# Substitutions in a nanobody against a Rhizobium DUF982 protein

The surface covered by this nanobody centred on a strand near the C-terminus of the target, a DUF982 domain-containing protein from an unclassified Rhizobium. It offered exposed backbone, charged side chains and a neighbouring aromatic patch. All structures and outcomes here were computed by structure prediction, and no binding was measured.

Target sequence: MDPKRWSRPIYFQASRYGEFRTVTNTSEAATALNTAWPIDRGRSLKTAKRTCQQVLSGKRPPSEARNAFIAAAVEANVYVKER

Starting nanobody: QVQLQESGGGLVQAGGSLTLSCAVSGLTLRFALIGWFRQAPGKEREFVAAIDGPEGDTYYTDSVKGRFTISRDNAKNTVFLQMNSLKPEDTAVYYCAAQKVVLEDRLRRPESYKYWGQGTQVTVSS

Structure prediction before any mutation:
Amino acid sequence: MDPKRWSRPIYFQASRYGEFRTVTNTSEAATALNTAWPIDRGRSLKTAKRTCQQVLSGKRPPSEARNAFIAAAVEANVYVKER
Amino acid sequence: QVQLQESGGGLVQAGGSLTLSCAVSGLTLRFALIGWFRQAPGKEREFVAAIDGPEGDTYYTDSVKGRFTISRDNAKNTVFLQMNSLKPEDTAVYYCAAQKVVLEDRLRRPESYKYWGQGTQVTVSS
Repeated sequence: MDPKRWSRPIYFQASRYGEFRTVTNTSEAATALNTAWPIDRGRSLKTAKRTCQQVLSGKRPPSEARNAFIAAAVEANVYVKER
Repeated sequence: QVQLQESGGGLVQAGGSLTLSCAVSGLTLRFALIGWFRQAPGKEREFVAAIDGPEGDTYYTDSVKGRFTISRDNAKNTVFLQMNSLKPEDTAVYYCAAQKVVLEDRLRRPESYKYWGQGTQVTVSS
């Protein structure tokens, strides 16, 4: 299974209690978006979930999932830092 | 509702020191990028310093390196700018600003920051 790696990982707030995680690939981003995401609705969240699915199926480049993940984090008011 | 309130500005002689404070509500400092910007009359806001995230990484514009130190007290949710060896060209209104996205090539840009304080005047006389 190809997780569709990112050349530049993303460091983000994994929960409101201060846990941080590094996301290095599209599979990890999809997991974060689909489980325990801080909001359950949003245009950017919806787009990011769809983009991750399309990347994992080989239809889009991994960089598009990375950009969509960042947008979803901004929408959810989640701390995010590029590495 | 995110609010930032600067304090500690004033009049100081060249070579002197001041400490600015930025009290933050509505954001937790460990999960934010907090920056200081300044604006002299007739000029655009310019980046001074910033501190980010759980590691507390710091960033400075070249003209203040070695003279200014940004720090924070996470328990008080307050960011500080210690300004030493002040020069007349440091005279400006100083603003604190906040953002949750840290993009290293954009963190020095005022337009990257979502939340702003009202500003505090620093005047350095010769």

Numbering runs sequentially along each chain, without an antibody numbering scheme.

In the starting model, the binder's CDR3 lay along the target strand, with Lys100 and Val102 making backbone hydrogen bonds to the target's Val80 and Glu82. The acidic CDR2 faced the target's Lys81 and Arg83, while Phe31 of CDR1 rested on the target's Gln13, Gly18 and Phe20. Each variant was made from the best design so far and compared with it.

## R30Q, F31I and V101P

Combining R30Q and F31I in CDR1 with V101P in CDR3 gave a variant that ranked far worse. It could not be placed reliably on the target, so its contacts are unknown. The binder lost the Phe31 ring and the valine that had leaned on the target's Val74 and Val80. Proline also lacks a backbone NH and may have distorted the paired stretch of CDR3, though no single substitution can be blamed.

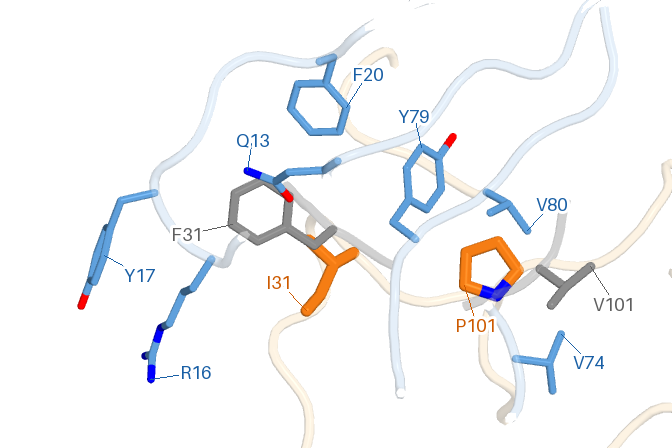
F31I and V101P near the target's Gln13, Phe20, Val74 and Val80, with old side chains gray, new ones orange and target residues blue. Here and below, any dashes link polar atoms that lie close in one sampled model; some don't hold up in repeat predictions, and the text doesn't count them.

## G53S, E55S and V102I

With G53S and E55S in CDR2 and V102I in CDR3, the design ranked worse. The predicted pose was uncertain. Serine could not keep the salt bridge from the binder's Glu55 to the target's Arg83, and isoleucine added bulk where Val102 had fitted against the target's Tyr79 and Lys81. Binder Gly53 had only grazed that tyrosine.

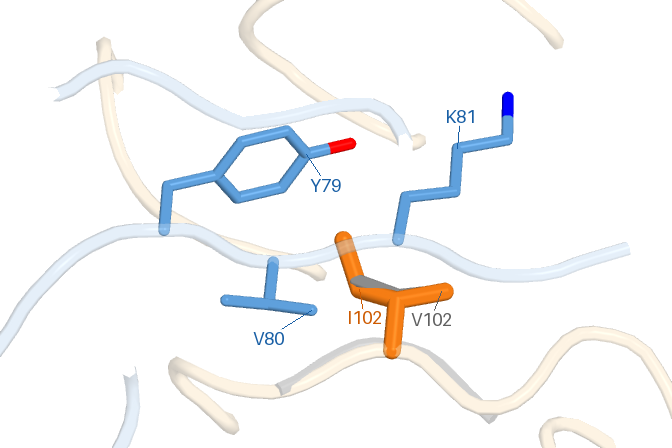
V102I beside the target's Tyr79, Val80 and Lys81.

## R30N, F31Q and E55Y

R30N and F31Q in CDR1, together with E55Y in CDR2, ranked worse. No dependable complex emerged. Glutamine put a polar group where the binder's ring had met the target's Phe20, and tyrosine removed the charge facing the target's Arg83. Either loss could have mattered.

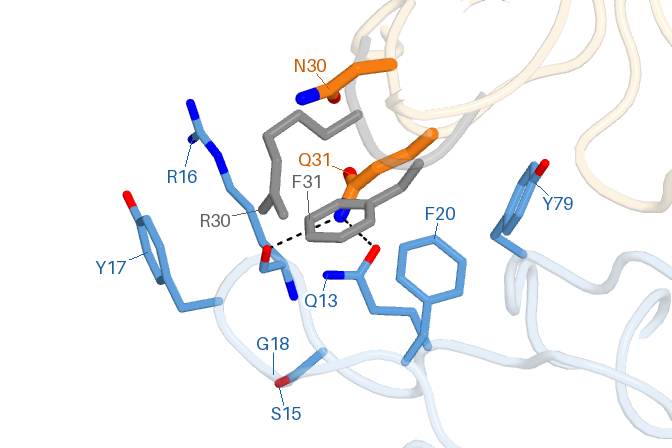
F31Q and R30N with the target's Gln13, Gly18, Phe20 and Tyr79.

## R30E

On its own, R30E in CDR1 ranked worse. The binder's Arg30 had only brushed the target's Gly18 and Phe20, yet reversing its charge left the pose in doubt. Such light contact does not explain the result.

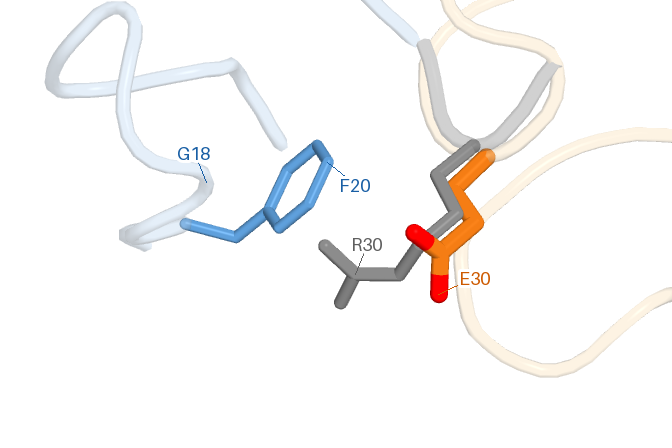
R30E near the target's Gly18 and Phe20, with the variant laid onto the earlier pose.

## E55T and V102I

Pairing E55T in CDR2 with V102I in CDR3 ranked far worse. Again the binder had no trustworthy placement. As in the earlier variant with V102I, the acid facing the target's Arg83 was gone too, so lost charge and possible crowding at the strand could not be separated.

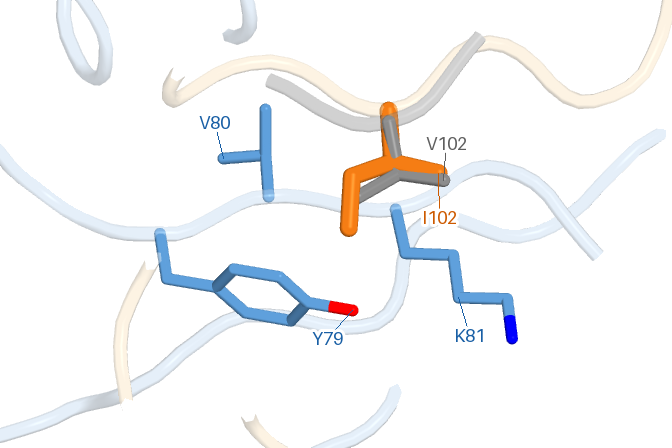
V102I next to the target's Tyr79, Val80 and Lys81.

## F31Y, D57Y and V101W

A variant with F31Y in CDR1, D57Y in CDR2 and V101W in CDR3 ranked far worse. Its binding mode was unresolved. The binder's Asp57 had formed a salt bridge with the target's Lys81, which tyrosine cannot do, and tryptophan may have been too large beside the target's Val74 and Val80.

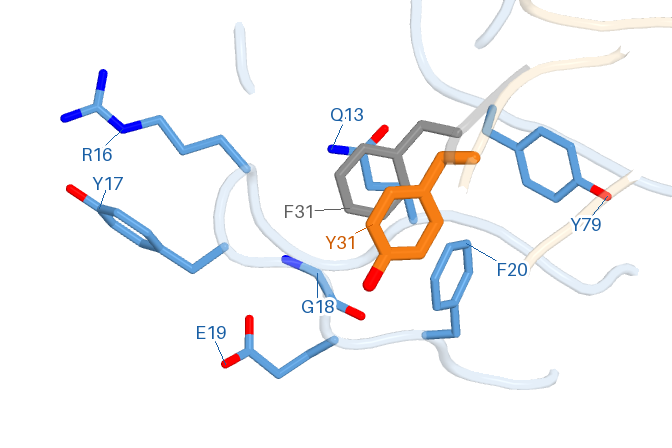
F31Y near the target's Gln13, Gly18 and Phe20, with the variant overlaid on the earlier pose.

## D57E

D57E in CDR2 ranked about the same. The longer acid kept the salt bridge to the target's Lys81 and also reached its Arg83, while the binder's Asp52 gained a hydrogen bond to the target's Tyr79. Either acid seemed acceptable here, and the extra contacts brought no clear benefit. The starting design stayed in place.

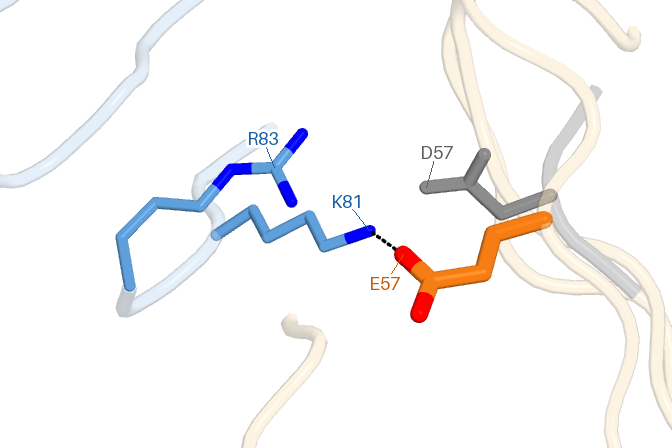
D57E with the target's Lys81 and Arg83.

## R30K, F31L and A32S

The CDR1 substitutions R30K, F31L and A32S left the ranking essentially unchanged. The pose shifted, however. The binder's Leu31 lay against the target's Asn77 and Tyr79, away from the patch phenylalanine had covered. Binder Lys30 skimmed that tyrosine, and Ser32 made no lasting contact.

The binder's Glu104 and Asp105 gained salt bridges to the target's Lys81 and Arg8, respectively. Meanwhile, binder Glu55 lost its bridge to the target's Arg83, and Lys100 its hydrogen bond to the target's Asn77. Gains and losses apparently balanced, and the variant was not kept.

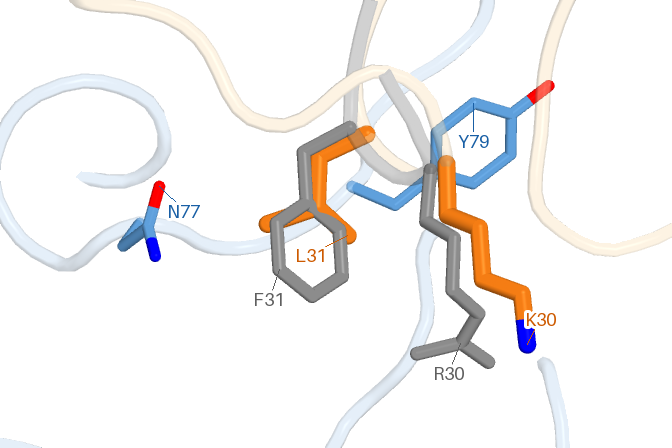
F31L and R30K near the target's Asn77 and Tyr79, with the old binder laid onto the new pose.

## V101S

The single substitution V101S in CDR3 ranked far better. Valine had pressed against the target's Val74 and Val80, whereas serine only just reached them. In CDR2, the binder's Asp52 now touched and hydrogen-bonded to the target's Tyr79, and Glu55 settled against the target's Lys81.

Giving up hydrophobic contact usually costs something. One inference is that the branched valine had hindered the fit and a smaller side chain let both loops seat more comfortably. This became the best design so far.

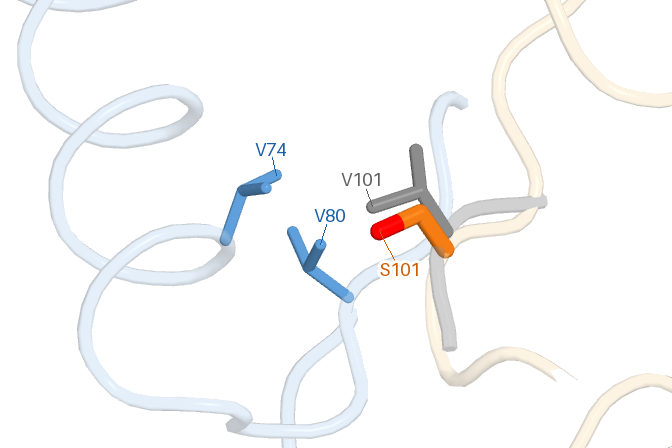
V101S beside the target's Val74 and Val80.

## P54R and D57M

Introducing P54R and D57M into CDR2 made the design rank far worse. The prediction gave no reliable pose. The binder's Pro54 had sat against the target's Phe20 and Tyr79, and Asp57 had paired with the target's Lys81. Adding a positive charge while removing an acid probably suited this basic patch poorly.

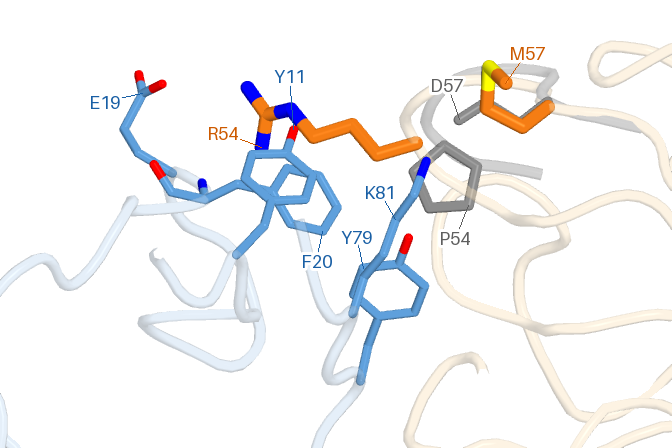
P54R and D57M near the target's Phe20, Tyr79 and Lys81, with the variant laid onto the earlier pose.

## F31Y, D52I and D57W

F31Y in CDR1, with D52I and D57W in CDR2, ranked far worse. Its contacts could not be assigned with confidence. Both binder aspartates had formed salt bridges to the target's Lys81, and Asp52 had also hydrogen-bonded to the target's Tyr79. Hydrophobic replacements could supply neither charge, a plausible cause, although the hydroxyl added at binder position 31 was never tested alone.

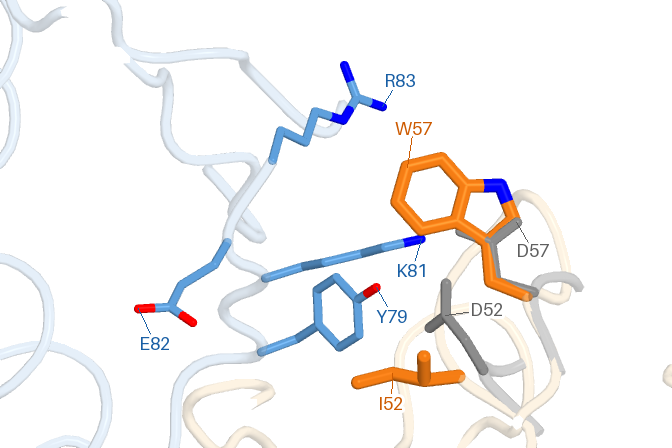
D57W and D52I near the target's Tyr79, Lys81 and Arg83, with the variant overlaid on the earlier pose.

## S101G and Y115T

The CDR3 pair S101G and Y115T ranked far worse. The pose became uncertain, although the binder's Ser101 had only grazed the target's Val74 and Val80, and Tyr115 its Asn77. Those contacts explain little. Glycine may have loosened the loop, or the tyrosine may have supported its shape.

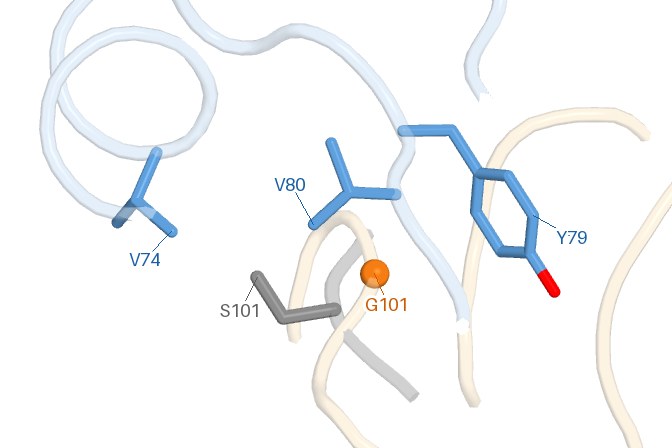
S101G with the target's Val74, Tyr79 and Val80.

## A32L and E104R

With A32L in CDR1 and E104R in CDR3, the variant ranked better. The binder's Leu32, like alanine, made only slight contact with the target's Tyr79. Binder Arg104 kept a backbone hydrogen bond to the target's Glu82 but lay near the target's positively charged Arg8.

Replacing an acid near that glutamate may have outweighed the repulsion between arginines, although the pair did not isolate either substitution. Both were carried forward in the new best design so far.

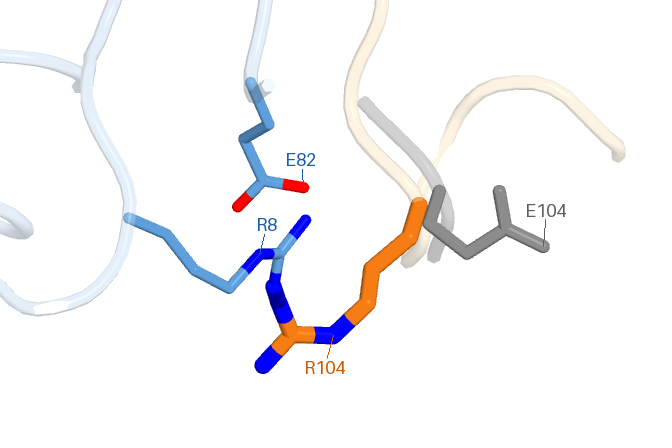
E104R with the target's Arg8 and Glu82.

## P54N and E55D

P54N and E55D in CDR2 made no real difference to the ranking. The binder's Asn54 kept contact with the target's Tyr79 but not its Phe20. Binder Asp55 retained the salt bridges to the target's Lys81 and Arg83, while losing glutamate's close fit against that lysine and the target's Tyr11. The binder's Asp52 also fitted less closely against the lysine. Preserving the charge pairs may have been enough to break even, but the substitutions were not kept.

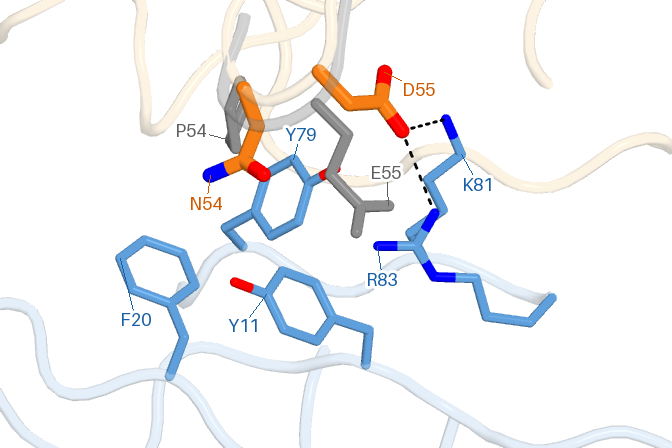
E55D and P54N among the target's Tyr11, Phe20, Tyr79, Lys81 and Arg83.

## R104S

R104S in CDR3 ranked far worse. Serine kept the backbone hydrogen bond to the target's Glu82, added another to that residue and removed the like-charge pairing with the target's Arg8. However, the binder's Asp105 now lay close to the target's Glu82. Arginine may have been offsetting negative charge here in a way that neither serine nor the original glutamate could.

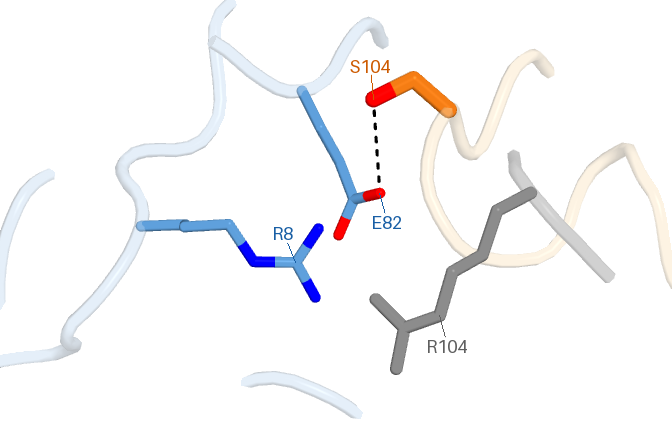
R104S beside the target's Arg8 and Glu82.

## E55D

Tested alone, E55D in CDR2 ranked worse. The salt bridges to the target's Lys81 and Arg83 survived, but the shorter side chain no longer lay against that lysine or the target's Tyr11. Since the same substitution had been neutral alongside P54N, the binder's Asn54 seemed to compensate, perhaps by freeing the loop backbone.

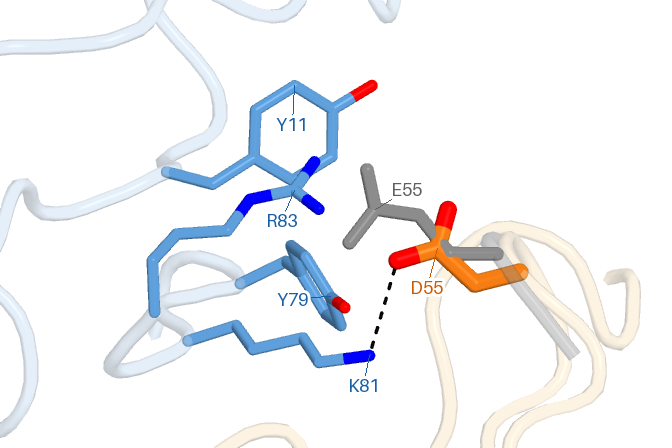
E55D with the target's Tyr11, Tyr79, Lys81 and Arg83.

## P54N, E55D and S112A

Combining P54N and E55D in CDR2 with S112A in CDR3 ranked worse. The binder's Asn54 touched the target's Phe20 and Tyr79, and Asp55 kept its salt bridges. Binder Arg104 came to rest on the target's Arg8, while Lys100 lost contact with the target's Val78 and Asp52 sat less closely against the target's Lys81. Comparison with the neutral CDR2 pair pointed to S112A. Neither residue at that binder position steadily touched the target, so any effect was probably indirect.

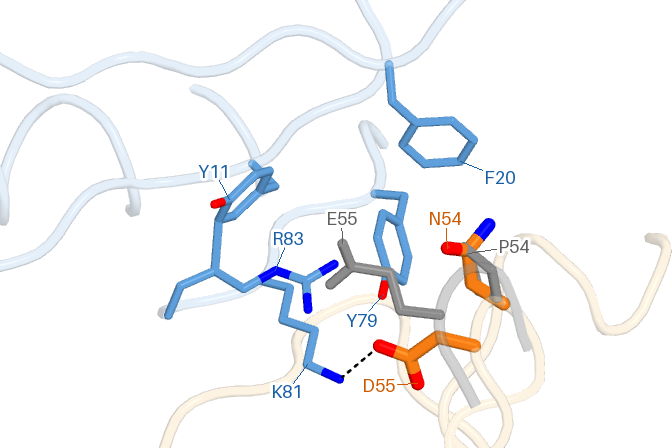
E55D and P54N near the target's Tyr11, Phe20, Tyr79, Lys81 and Arg83.

## P54N, E55D and L107I

Combining P54N and E55D in CDR2 with L107I in CDR3 ranked better. The binder's Asn54 lay against the target's Tyr79, Asp55 bridged to the target's Lys81 and Arg83, and Asp52 again eased away from close packing with that lysine. New here was a hydrogen bond from the binder's Lys114 to the target's Asn77.

Since the CDR2 pair alone had been neutral, L107I appeared to supply the gain in this background. Neither leucine nor isoleucine made lasting target contact, so it may have acted through the shape of CDR3. All three substitutions were kept.

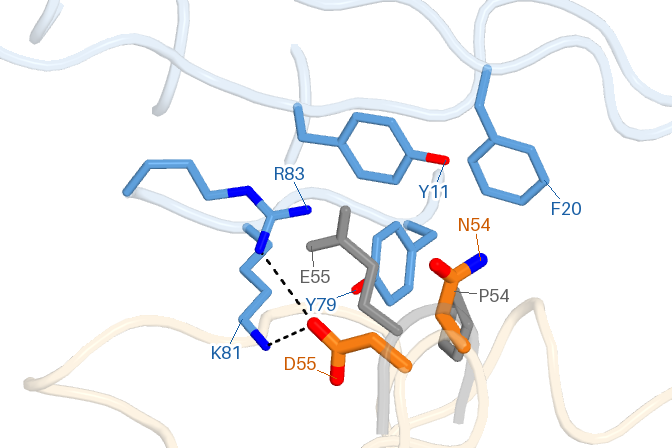
E55D and P54N beside the target's Tyr11, Phe20, Tyr79, Lys81 and Arg83.

## The resulting design

The best design overall carried A32L, P54N, E55D, V101S, E104R and L107I. It ranked far better than the start, with a confidently predicted interface.

Final sequence: QVQLQESGGGLVQAGGSLTLSCAVSGLTLRFLLIGWFRQAPGKEREFVAAIDGNDGDTYYTDSVKGRFTISRDNAKNTVFLQMNSLKPEDTAVYYCAAQKSVLRDRIRRPESYKYWGQGTQVTVSS

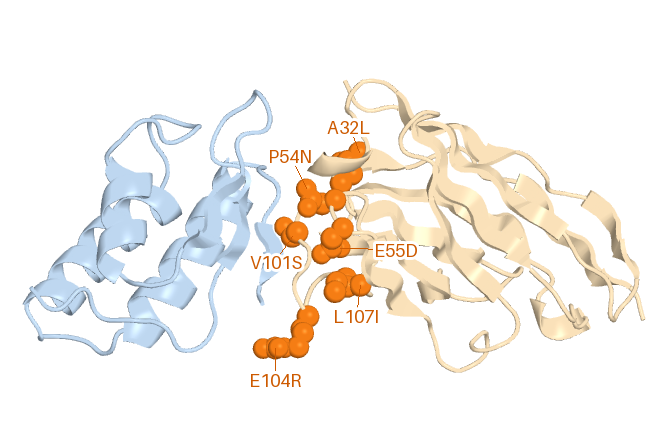
The whole final complex, with the target pale blue, the binder pale orange and the side chains that differ from the start as orange spheres.

## What this target wants from a binder

The predictions favored a CDR3 paired with the target's strand, through backbone hydrogen bonds from the binder's Lys100 and Val102 to the target's Val80 and Glu82. Binder Val102 and Leu103 supplied hydrophobic contact, the latter reaching the target's Ile70. At binder position 101, serine was preferred to valine. At 104, arginine was preferred to serine, and it formed a salt bridge with the target's Glu82 in the final model.

In CDR2, the predictions favored acids at 52, 55 and 57, facing the target's Lys81 and Arg83. Aspartate at 55 held up only alongside Asn54. In CDR1, Phe31 covered the target's Gln13, Gly18 and Phe20, although a variant with leucine ranked similarly in a shifted pose.

The predictions argued against glutamate at binder position 30. They also disfavored variants that removed CDR2 acids, put proline, tryptophan or glycine at 101, or put isoleucine at 102, though those substitutions were only tested in combinations.